The starting design was a 113-residue nanobody (VHH) modelled against PIG-T, a component of the GPI transamidase, from Chaetothyriales.

Target sequence: MAYQFFILWLLWAYCAFANVEKVIFLTPAAEPLPQDASIDNLFLTRLSEQYPSVRTRINASFPSTVSPKGTESWFLLEHLRPGRRYELRICWLATQPTSFWLYSHTVDHTFETPALLTSLSAYASARHAQLGSEDSQSLLLRKAKARPSDIESTLLFLQVFAAADYFSLNQTLMKIVPPVAVDVILDPYVFNILPKSLAPTGLYLVVIATGAWFLSGWISRLLARPVVQQVQLRADKTD

Starting nanobody: QVQLQESGGGLVQAGGSLRLSCAASGNIDRIPSMGWYRQAPGKEREFVAAINPGGGTEYADSVKGRFTISRDNAKNTVYLQMNSLKPEDTAVYYCASGGKHYWGQGTQVTVSS

Predicted starting complex, target first:
Amino acid sequence: MAYQFFILWLLWAYCAFANVEKVIFLTPAAEPLPQDASIDNLFLTRLSEQYPSVRTRINASFPSTVSPKGTESWFLLEHLRPGRRYELRICWLATQPTSFWLYSHTVDHTFETPALLTSLSAYASARHAQLGSEDSQSLLLRKAKARPSDIESTLLFLQVFAAADYFSLNQTLMKIVPPVAVDVILDPYVFNILPKSLAPTGLYLVVIATGAWFLSGWISRLLARPVVQQVQLRADKTD
Amino acid sequence: QVQLQESGGGLVQAGGSLRLSCAASGNIDRIPSMGWYRQAPGKEREFVAAINPGGGTEYADSVKGRFTISRDNAKNTVYLQMNSLKPEDTAVYYCASGGKHYWGQGTQVTVSS
Repeated sequence: MAYQFFILWLLWAYCAFANVEKVIFLTPAAEPLPQDASIDNLFLTRLSEQYPSVRTRINASFPSTVSPKGTESWFLLEHLRPGRRYELRICWLATQPTSFWLYSHTVDHTFETPALLTSLSAYASARHAQLGSEDSQSLLLRKAKARPSDIESTLLFLQVFAAADYFSLNQTLMKIVPPVAVDVILDPYVFNILPKSLAPTGLYLVVIATGAWFLSGWISRLLARPVVQQVQLRADKTD
Repeated sequence: QVQLQESGGGLVQAGGSLRLSCAASGNIDRIPSMGWYRQAPGKEREFVAAINPGGGTEYADSVKGRFTISRDNAKNTVYLQMNSLKPEDTAVYYCASGGKHYWGQGTQVTVSS
């Protein structure tokens, strides 16, 4: 019974992950706080430990000579703890096959690297033109409500490439790729070993393994003790 | 960068069969979507069949029921099983990926009457 349930748990863990792309990174040492006004003016979608997931749509395109990984999108990861490991995941529906590449960058590296700064500026400009004034104010209000934790926090940019990865008889879909619905999830690690979302499963597995070990030992002692005692008692009676 | 290598073309009698292969290599984490196109002399390149991630397939009406596309994820290879070949199927067959961005060199298929 317990052995069969353990096997079923292993099979479930093995089958849990479809259409997920991820990056794991270690947050660098704390940096001087950047000028918040310049980063706030980008109106990027934000993730933090307080707001660890967002459902959104991102643009994708087929590979081209100019854009071999498709369309770039940018996110802001804020209020990260220096020295802590994080996993960032993008989950999307199998009905729209898409290839993703995820890269994290420090703010300093992004501003010092012309290719990254150009890409970030182009994305922010295109996004601002599509956002109405109400959407922009909503993002600023969300920033104000989500008060940062104090000292020893850091910011990272997340660069996401999305390339369409399908063939369709519908010629419109081969020319114009619809935006891809995605869930973007920031998952901090516990002790830099295990993602926080897996901690309850890990604890459960430890409890089951410990119980099985004690039960096996208890059963082994029960099976061995009655045989040994009966042999000794009979030997005593015969002499 | 994705590199595509076709193989398996040749000469076959009408009604015969051939199996084309397209091996994908380069900077790929998993086998991409892959499609087959063909081009007869003096004609435009036309769609034949494709297989998407997750196993979904598409076929042109002219080959539906006769051709079968499949893939081997362990080898990053896509196969086109061509049965009941007709002289009209004579063409250079090309493998494509990234929509129509990456192409192989092509393999000649000739069906004699």

Every structure and outcome here was computed, with a model's assessment of the interface standing in for an experiment. Residues are numbered sequentially along each chain, without an antibody scheme.

The nanobody sat mainly on a target loop carrying Asp165, Tyr166, Phe167 and Leu169. Its Ser33, in CDR1, packed against the first three and hydrogen-bonded to Asp165 and the Tyr166 backbone. Binder residues Tyr37, Ala50 and Ala96 gathered around Phe167, while Phe47 and Glu58 lay against Leu169. In CDR2, Asn52 touched the target's Tyr166 and bonded to the Phe167 backbone, and Pro53 met Pro97 and Asp165. His101, in CDR3, rested on the target's Pro63 and Ser64.

Each variant was made from the best design so far, called the parent.

## Ser33Asp

Ser33Asp was predicted to be severely damaging. Serine had hydrogen-bonded to the target's Asp165, whereas the variant could not be placed reliably. Aspartate probably crowded the loop and set one negative charge against another.

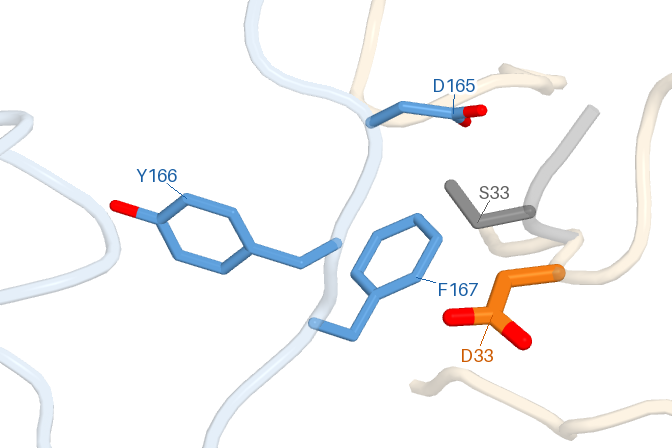
Ser33Asp beside target Asp165, Tyr166 and Phe167, with the old side chain gray, the new one orange and target residues blue. Here and below, any dashes link polar atoms that lie close in one sampled model; some don't hold up in repeat predictions, and the text doesn't count them.

## Gly98Arg

With Gly98Arg in CDR3, predicted affinity fell. Glycine had grazed the target's Phe62 and Pro63, and arginine packed against Pro63. The binder's Arg30 gained a salt bridge to target Glu21, and other hydrogen bonds formed, while Ser33 lost its bond to the target's Tyr166 backbone. This mixed exchange did not clearly explain the decline.

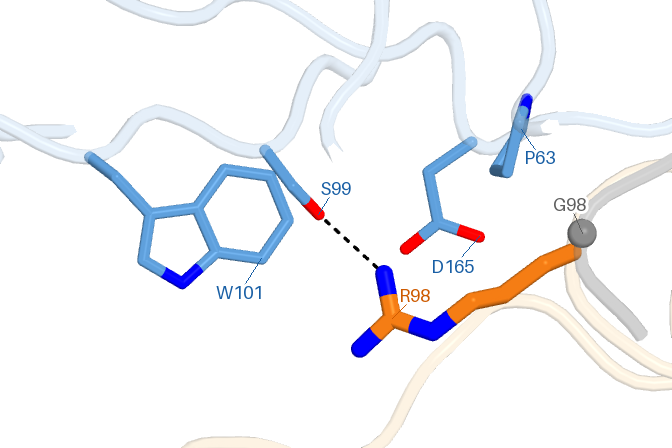
Gly98Arg with target Pro63, Ser99, Trp101 and Asp165.

## Pro53Leu and Gly99Met

Pro53Leu with Gly99Met came out far behind in the prediction. Proline had packed on target Pro97 and Asp165, and glycine had skimmed Phe62, Tyr166, Phe167 and Met174. No trustworthy pose remained. Either a less rigid CDR2 or added bulk in CDR3 could have been responsible.

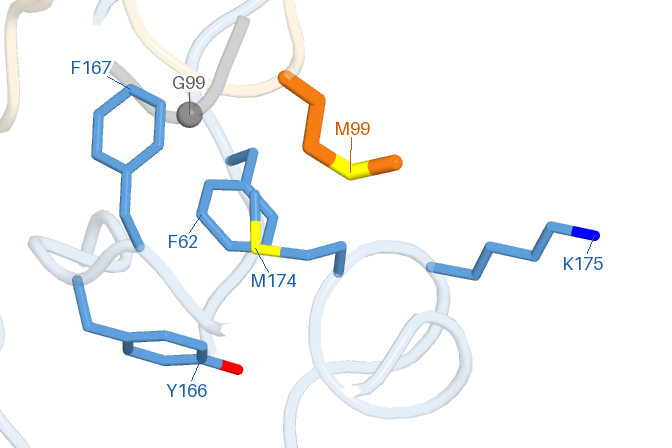
Gly99Met with target Phe62, Tyr166, Phe167 and Met174.

## Ser33Leu and Gly98Lys

The modelled interface deteriorated sharply with Ser33Leu and Gly98Lys, and the binder's position became uncertain. Leucine may have been too large for serine's place against target Asp165, Tyr166 and Phe167, but its effect could not be separated from that of lysine near Phe62 and Pro63.

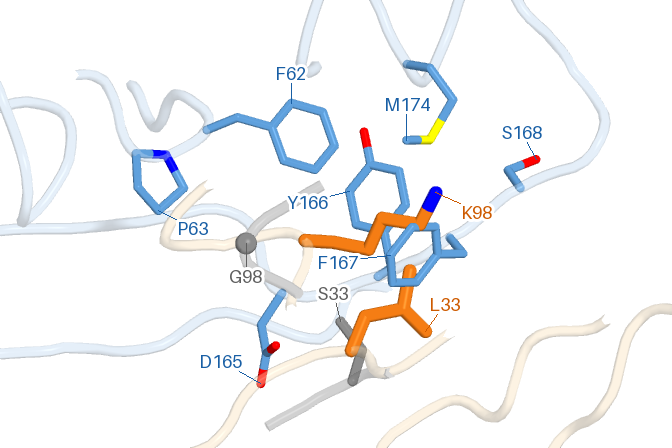
Ser33Leu and Gly98Lys laid onto the parent's pose, near target Phe62, Pro63, Asp165, Tyr166 and Phe167.

## Ser33Tyr

Ser33Tyr was expected to hurt badly. Tyrosine retained a hydroxyl, yet serine's close fit to the target's Asp165 loop gave way to an unreliable pose. Together with the aspartate and leucine variants, this suggested little room at position 33.

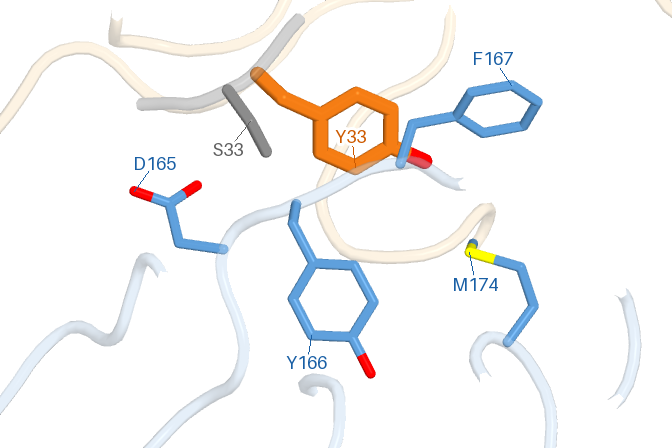
Ser33Tyr with target Asp165, Tyr166, Phe167 and Met174.

## Ala96Glu

Predicted affinity fell steeply with Ala96Glu. This CDR3 alanine had packed against the target's Phe167, and the variant found no convincing placement. A longer, charged side chain was probably a poor substitute for a methyl group beside an aromatic ring.

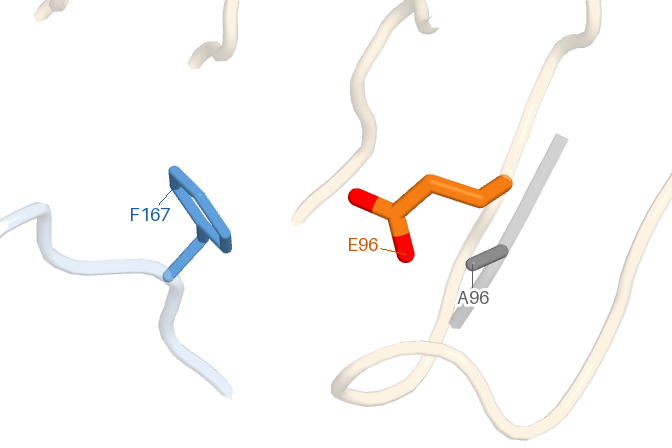
Ala96Glu beside target Phe167.

## Glu58Gln

Glu58Gln, in CDR2, was predicted to be highly damaging. Glutamate had packed on the target's Leu169, and with glutamine the complex could not be modelled confidently. The mutation removed a charge while barely altering shape, so that nonpolar contact did not explain the result.

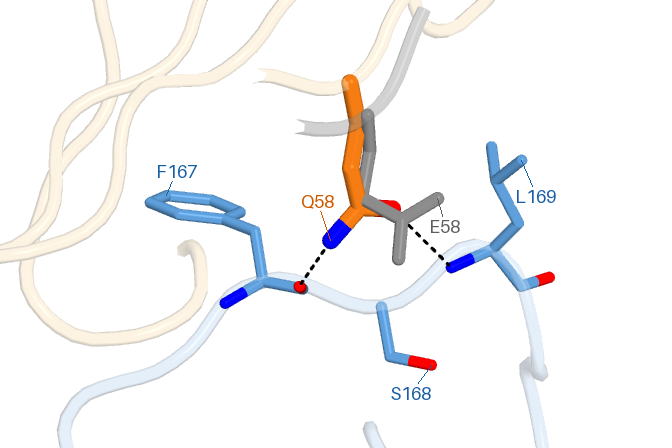
Glu58Gln with target Phe167, Ser168 and Leu169.

## Pro32Val and Pro53Lys

Combining Pro32Val with Pro53Lys left the design far behind in the prediction, without a dependable pose. Pro32 had only brushed the target's Asp165, while Pro53 had packed against it and Pro97. Both mutations removed a ring that restrains the backbone, and either might have unsettled its loop.

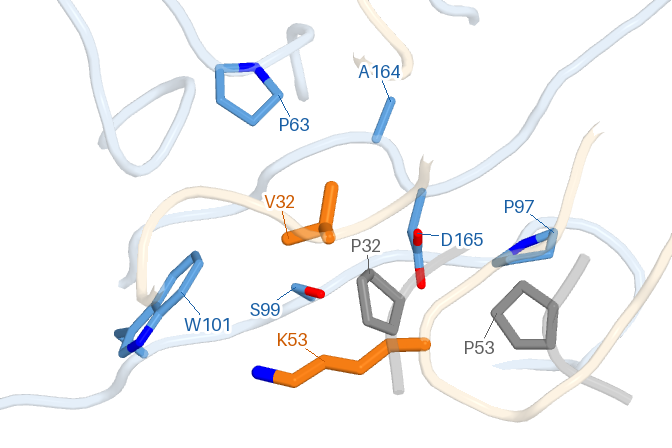
Pro32Val and Pro53Lys with target Pro97, Ser99, Trp101 and Asp165.

## Arg30Asn and Ala50Phe

Arg30Asn with Ala50Phe was expected to hurt greatly. Arginine had lightly touched target Trp92, Thr98 and Ser99, and alanine had packed on Phe167. The variant had no well-defined pose. A second ring may have crowded Phe167, though the shorter, uncharged residue at 30 could also have mattered.

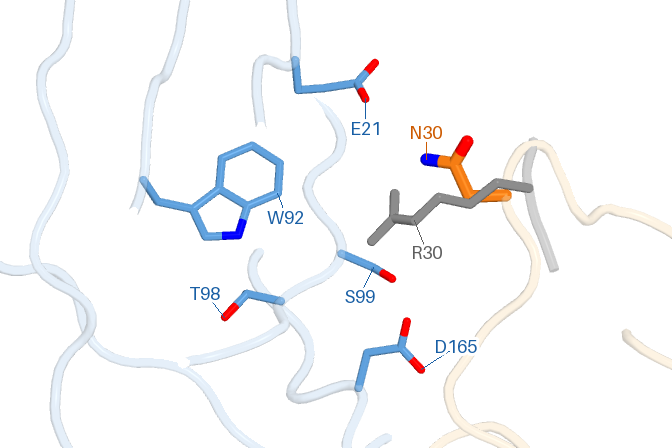
Arg30Asn laid onto the parent's pose, near target Glu21, Trp92, Thr98 and Ser99.

## Gly99Tyr

Under Gly99Tyr the modelled interface deteriorated drastically. Glycine had lain just within reach of target Phe62, Tyr166, Phe167 and Met174, but tyrosine yielded no credible arrangement against them. Despite these hydrophobic neighbours, the position probably needed glycine's small size or backbone freedom.

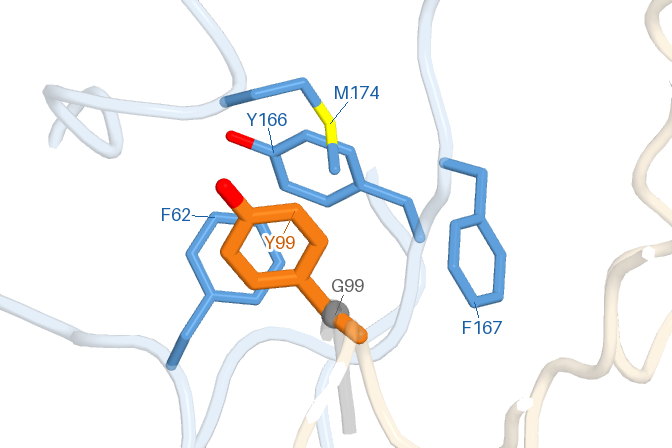
Gly99Tyr with target Phe62, Tyr166, Phe167 and Met174.

## Pro32Thr and Gly98Leu

Pro32Thr and Gly98Leu together lowered predicted affinity steeply. The original residues had made only glancing contacts, proline with target Asp165 and glycine with Phe62 and Pro63, yet the variant could not be positioned reliably. Altered loop shape was a possible cause, with neither mutation isolated.

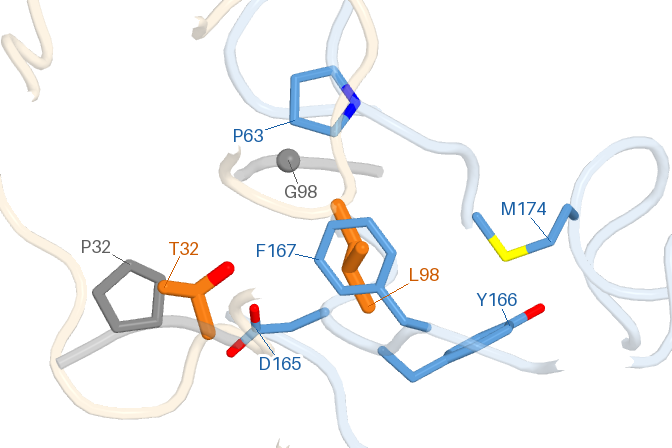
Pro32Thr and Gly98Leu laid onto the parent's pose, near target Pro63, Asp165 and Phe167.

## Ser33Ala

Ser33Ala was predicted to be advantageous and became the new parent. Alanine gave up serine's side-chain hydrogen bonds but kept the bond from its own backbone to target Asp165, and still packed on Asp165, Tyr166 and Phe167. As every larger replacement had fared poorly, a compact fit apparently mattered more than the hydroxyl.

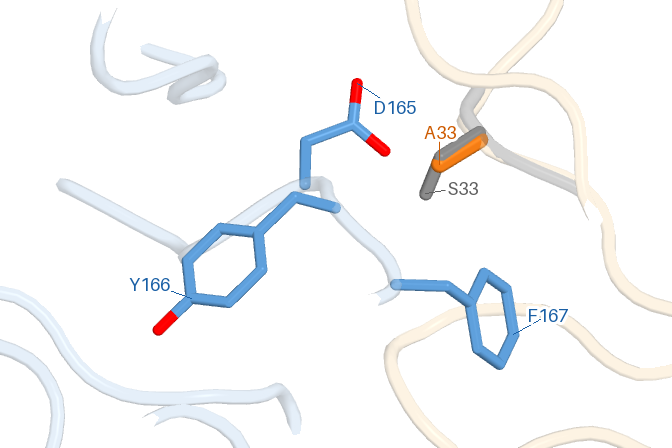
Ser33Ala with target Asp165, Tyr166 and Phe167.

## Gly98Lys and Gly99Pro

Gly98Lys with Gly99Pro came out far behind the Ala33 parent in the prediction. Lysine packed on target Phe62, Asp165 and Phe167, while proline only grazed a shifted patch including Pro63 and Asp165. The binder's His101 lost target Ser64, and its Tyr102 lost Pro63. Replacing both flexible glycines probably reshaped CDR3 at a cost the new packing could not repay.

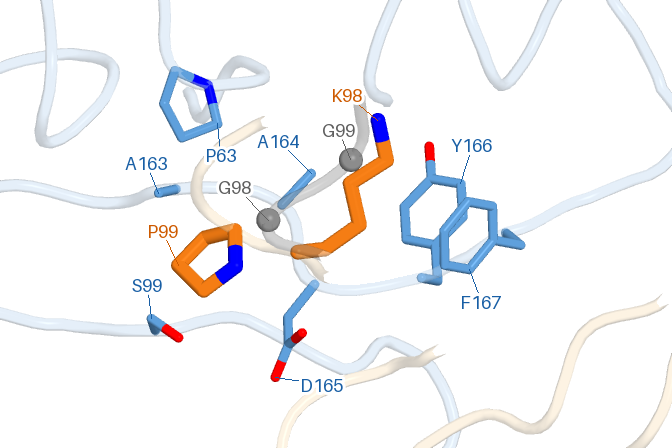
Gly98Lys and Gly99Pro near target Pro63, Asp165 and Phe167, with the parent laid onto the new pose.

## Gly35Pro

Gly35Pro, in CDR1, was expected to hurt considerably. Proline packed on the target's Phe167, which glycine had hardly reached, and the binder's Phe47 joined it. However, binder Tyr37 lost Phe167, Ala33 stopped packing on Asp165, and Asn52 stopped packing on Tyr166. The added ring seemed to disturb the seating of the whole target loop.

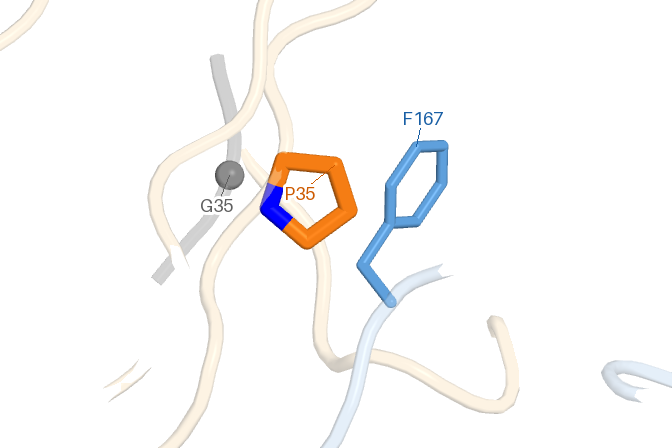
Gly35Pro beside target Phe167.

## Arg30Lys and Met34Arg

The modelled interface improved with Arg30Lys and Met34Arg, and both were carried forward. Arg30 had formed a salt bridge with target Glu21 in the parent. Lysine kept it, packed on Trp101, and added hydrogen bonds from its backbone to Ser99 and to the backbone of Phe100. Position 34 scarcely touched target Phe167 before or after.

Elsewhere, binder Ile31 and Pro32 gained packing on Asp165, and Ala96 on Phe167, while Glu58 and Tyr102 lost their packing. The contacts pointed to lysine fitting the target's strands better, but neither mutation was tested alone.

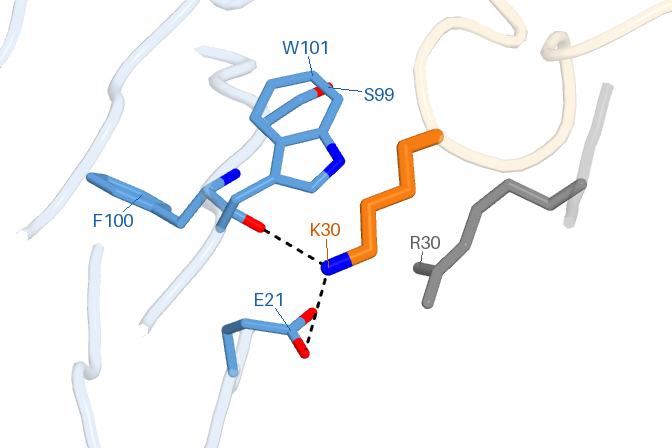
Arg30Lys with target Glu21, Ser99, Phe100 and Trp101, with the parent laid onto the new pose.

## Ala33Leu and Gly35Tyr

Ala33Leu with Gly35Tyr was predicted to be severely damaging. Alanine had fitted against target Asp165, Tyr166 and Phe167, with glycine at the edge of Phe167. No reliable pose survived, consistent with crowding at either position or both.

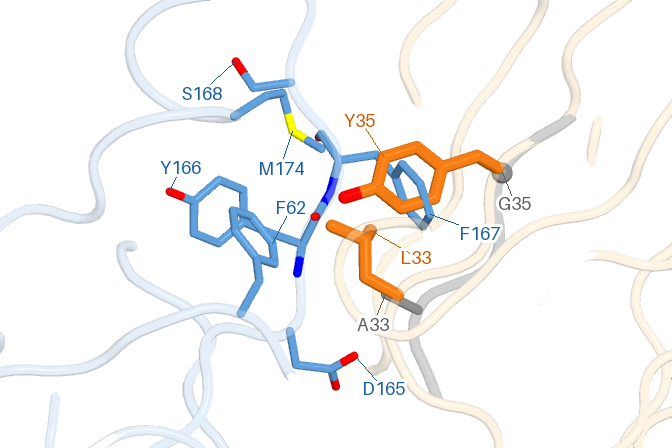
Ala33Leu and Gly35Tyr laid onto the parent's pose, near target Asp165, Tyr166 and Phe167.

## Ile28Thr and Pro32Tyr

Predicted affinity rose with Ile28Thr and Pro32Tyr, and both were kept. Position 28 made no persistent target contact in either form. Tyr32 exchanged proline's packing on target Asp165 for a hydrogen bond from its own backbone, and binder Ile31 lost its packing there. Proline lacks a backbone NH, so freeing that donor may have helped. Valine and threonine also offered one, but came with other mutations, and tyrosine's contribution was likewise not isolated.

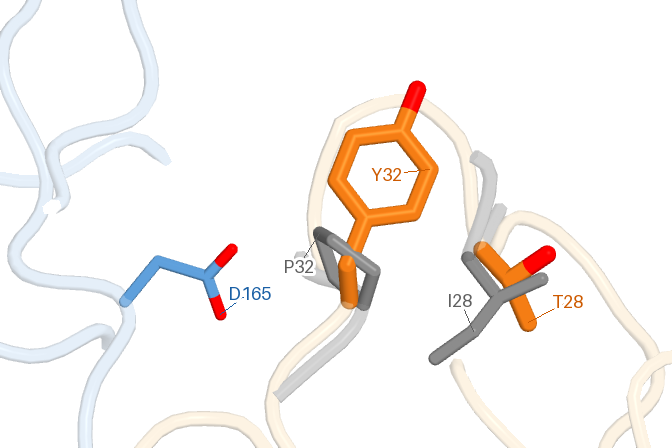
Pro32Tyr and Ile28Thr, with target Asp165.

## The resulting design

The best design overall carried Ile28Thr, Arg30Lys, Pro32Tyr, Ser33Ala and Met34Arg. It came out far ahead of the start in the prediction, with a confidently modelled interface.

Final nanobody: QVQLQESGGGLVQAGGSLRLSCAASGNTDKIYARGWYRQAPGKEREFVAAINPGGGTEYADSVKGRFTISRDNAKNTVYLQMNSLKPEDTAVYYCASGGKHYWGQGTQVTVSS

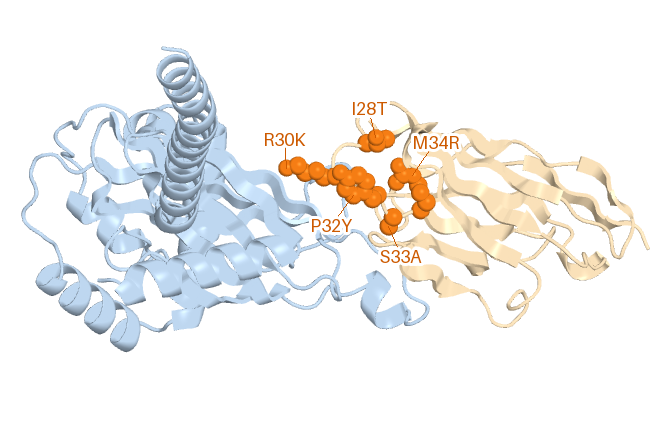
The final complex, with the target pale blue, the binder pale orange and side chains that differ from the start as orange spheres.

## What the target wanted

The predictions favored a close fit around the target's Asp165, Tyr166 and Phe167. Binder positions 32 and 33 held Asp165 through backbone hydrogen bonds, with alanine the best residue tried at 33. Small Ala50 and Ala96 joined aromatic Tyr37 around Phe167, and Asn52 bonded to its backbone. Around this core, binder Pro53 met target Pro97, Phe47 covered Leu169, and His101 lay along Pro63 to Thr65. At position 30, the favored design had a long, positive lysine that paired with target Glu21 and packed on Trp101.

The predictions disfavored bulk or negative charge at binder positions 33 and 96, replacing the glycines at 35, 98 and 99, and, for unclear reasons, Glu58Gln. Changes to Ala50 and Pro53 also fared badly, though only in combinations. Extra contacts alone were not enough, and the favored designs all preserved the fit around the target's Phe167.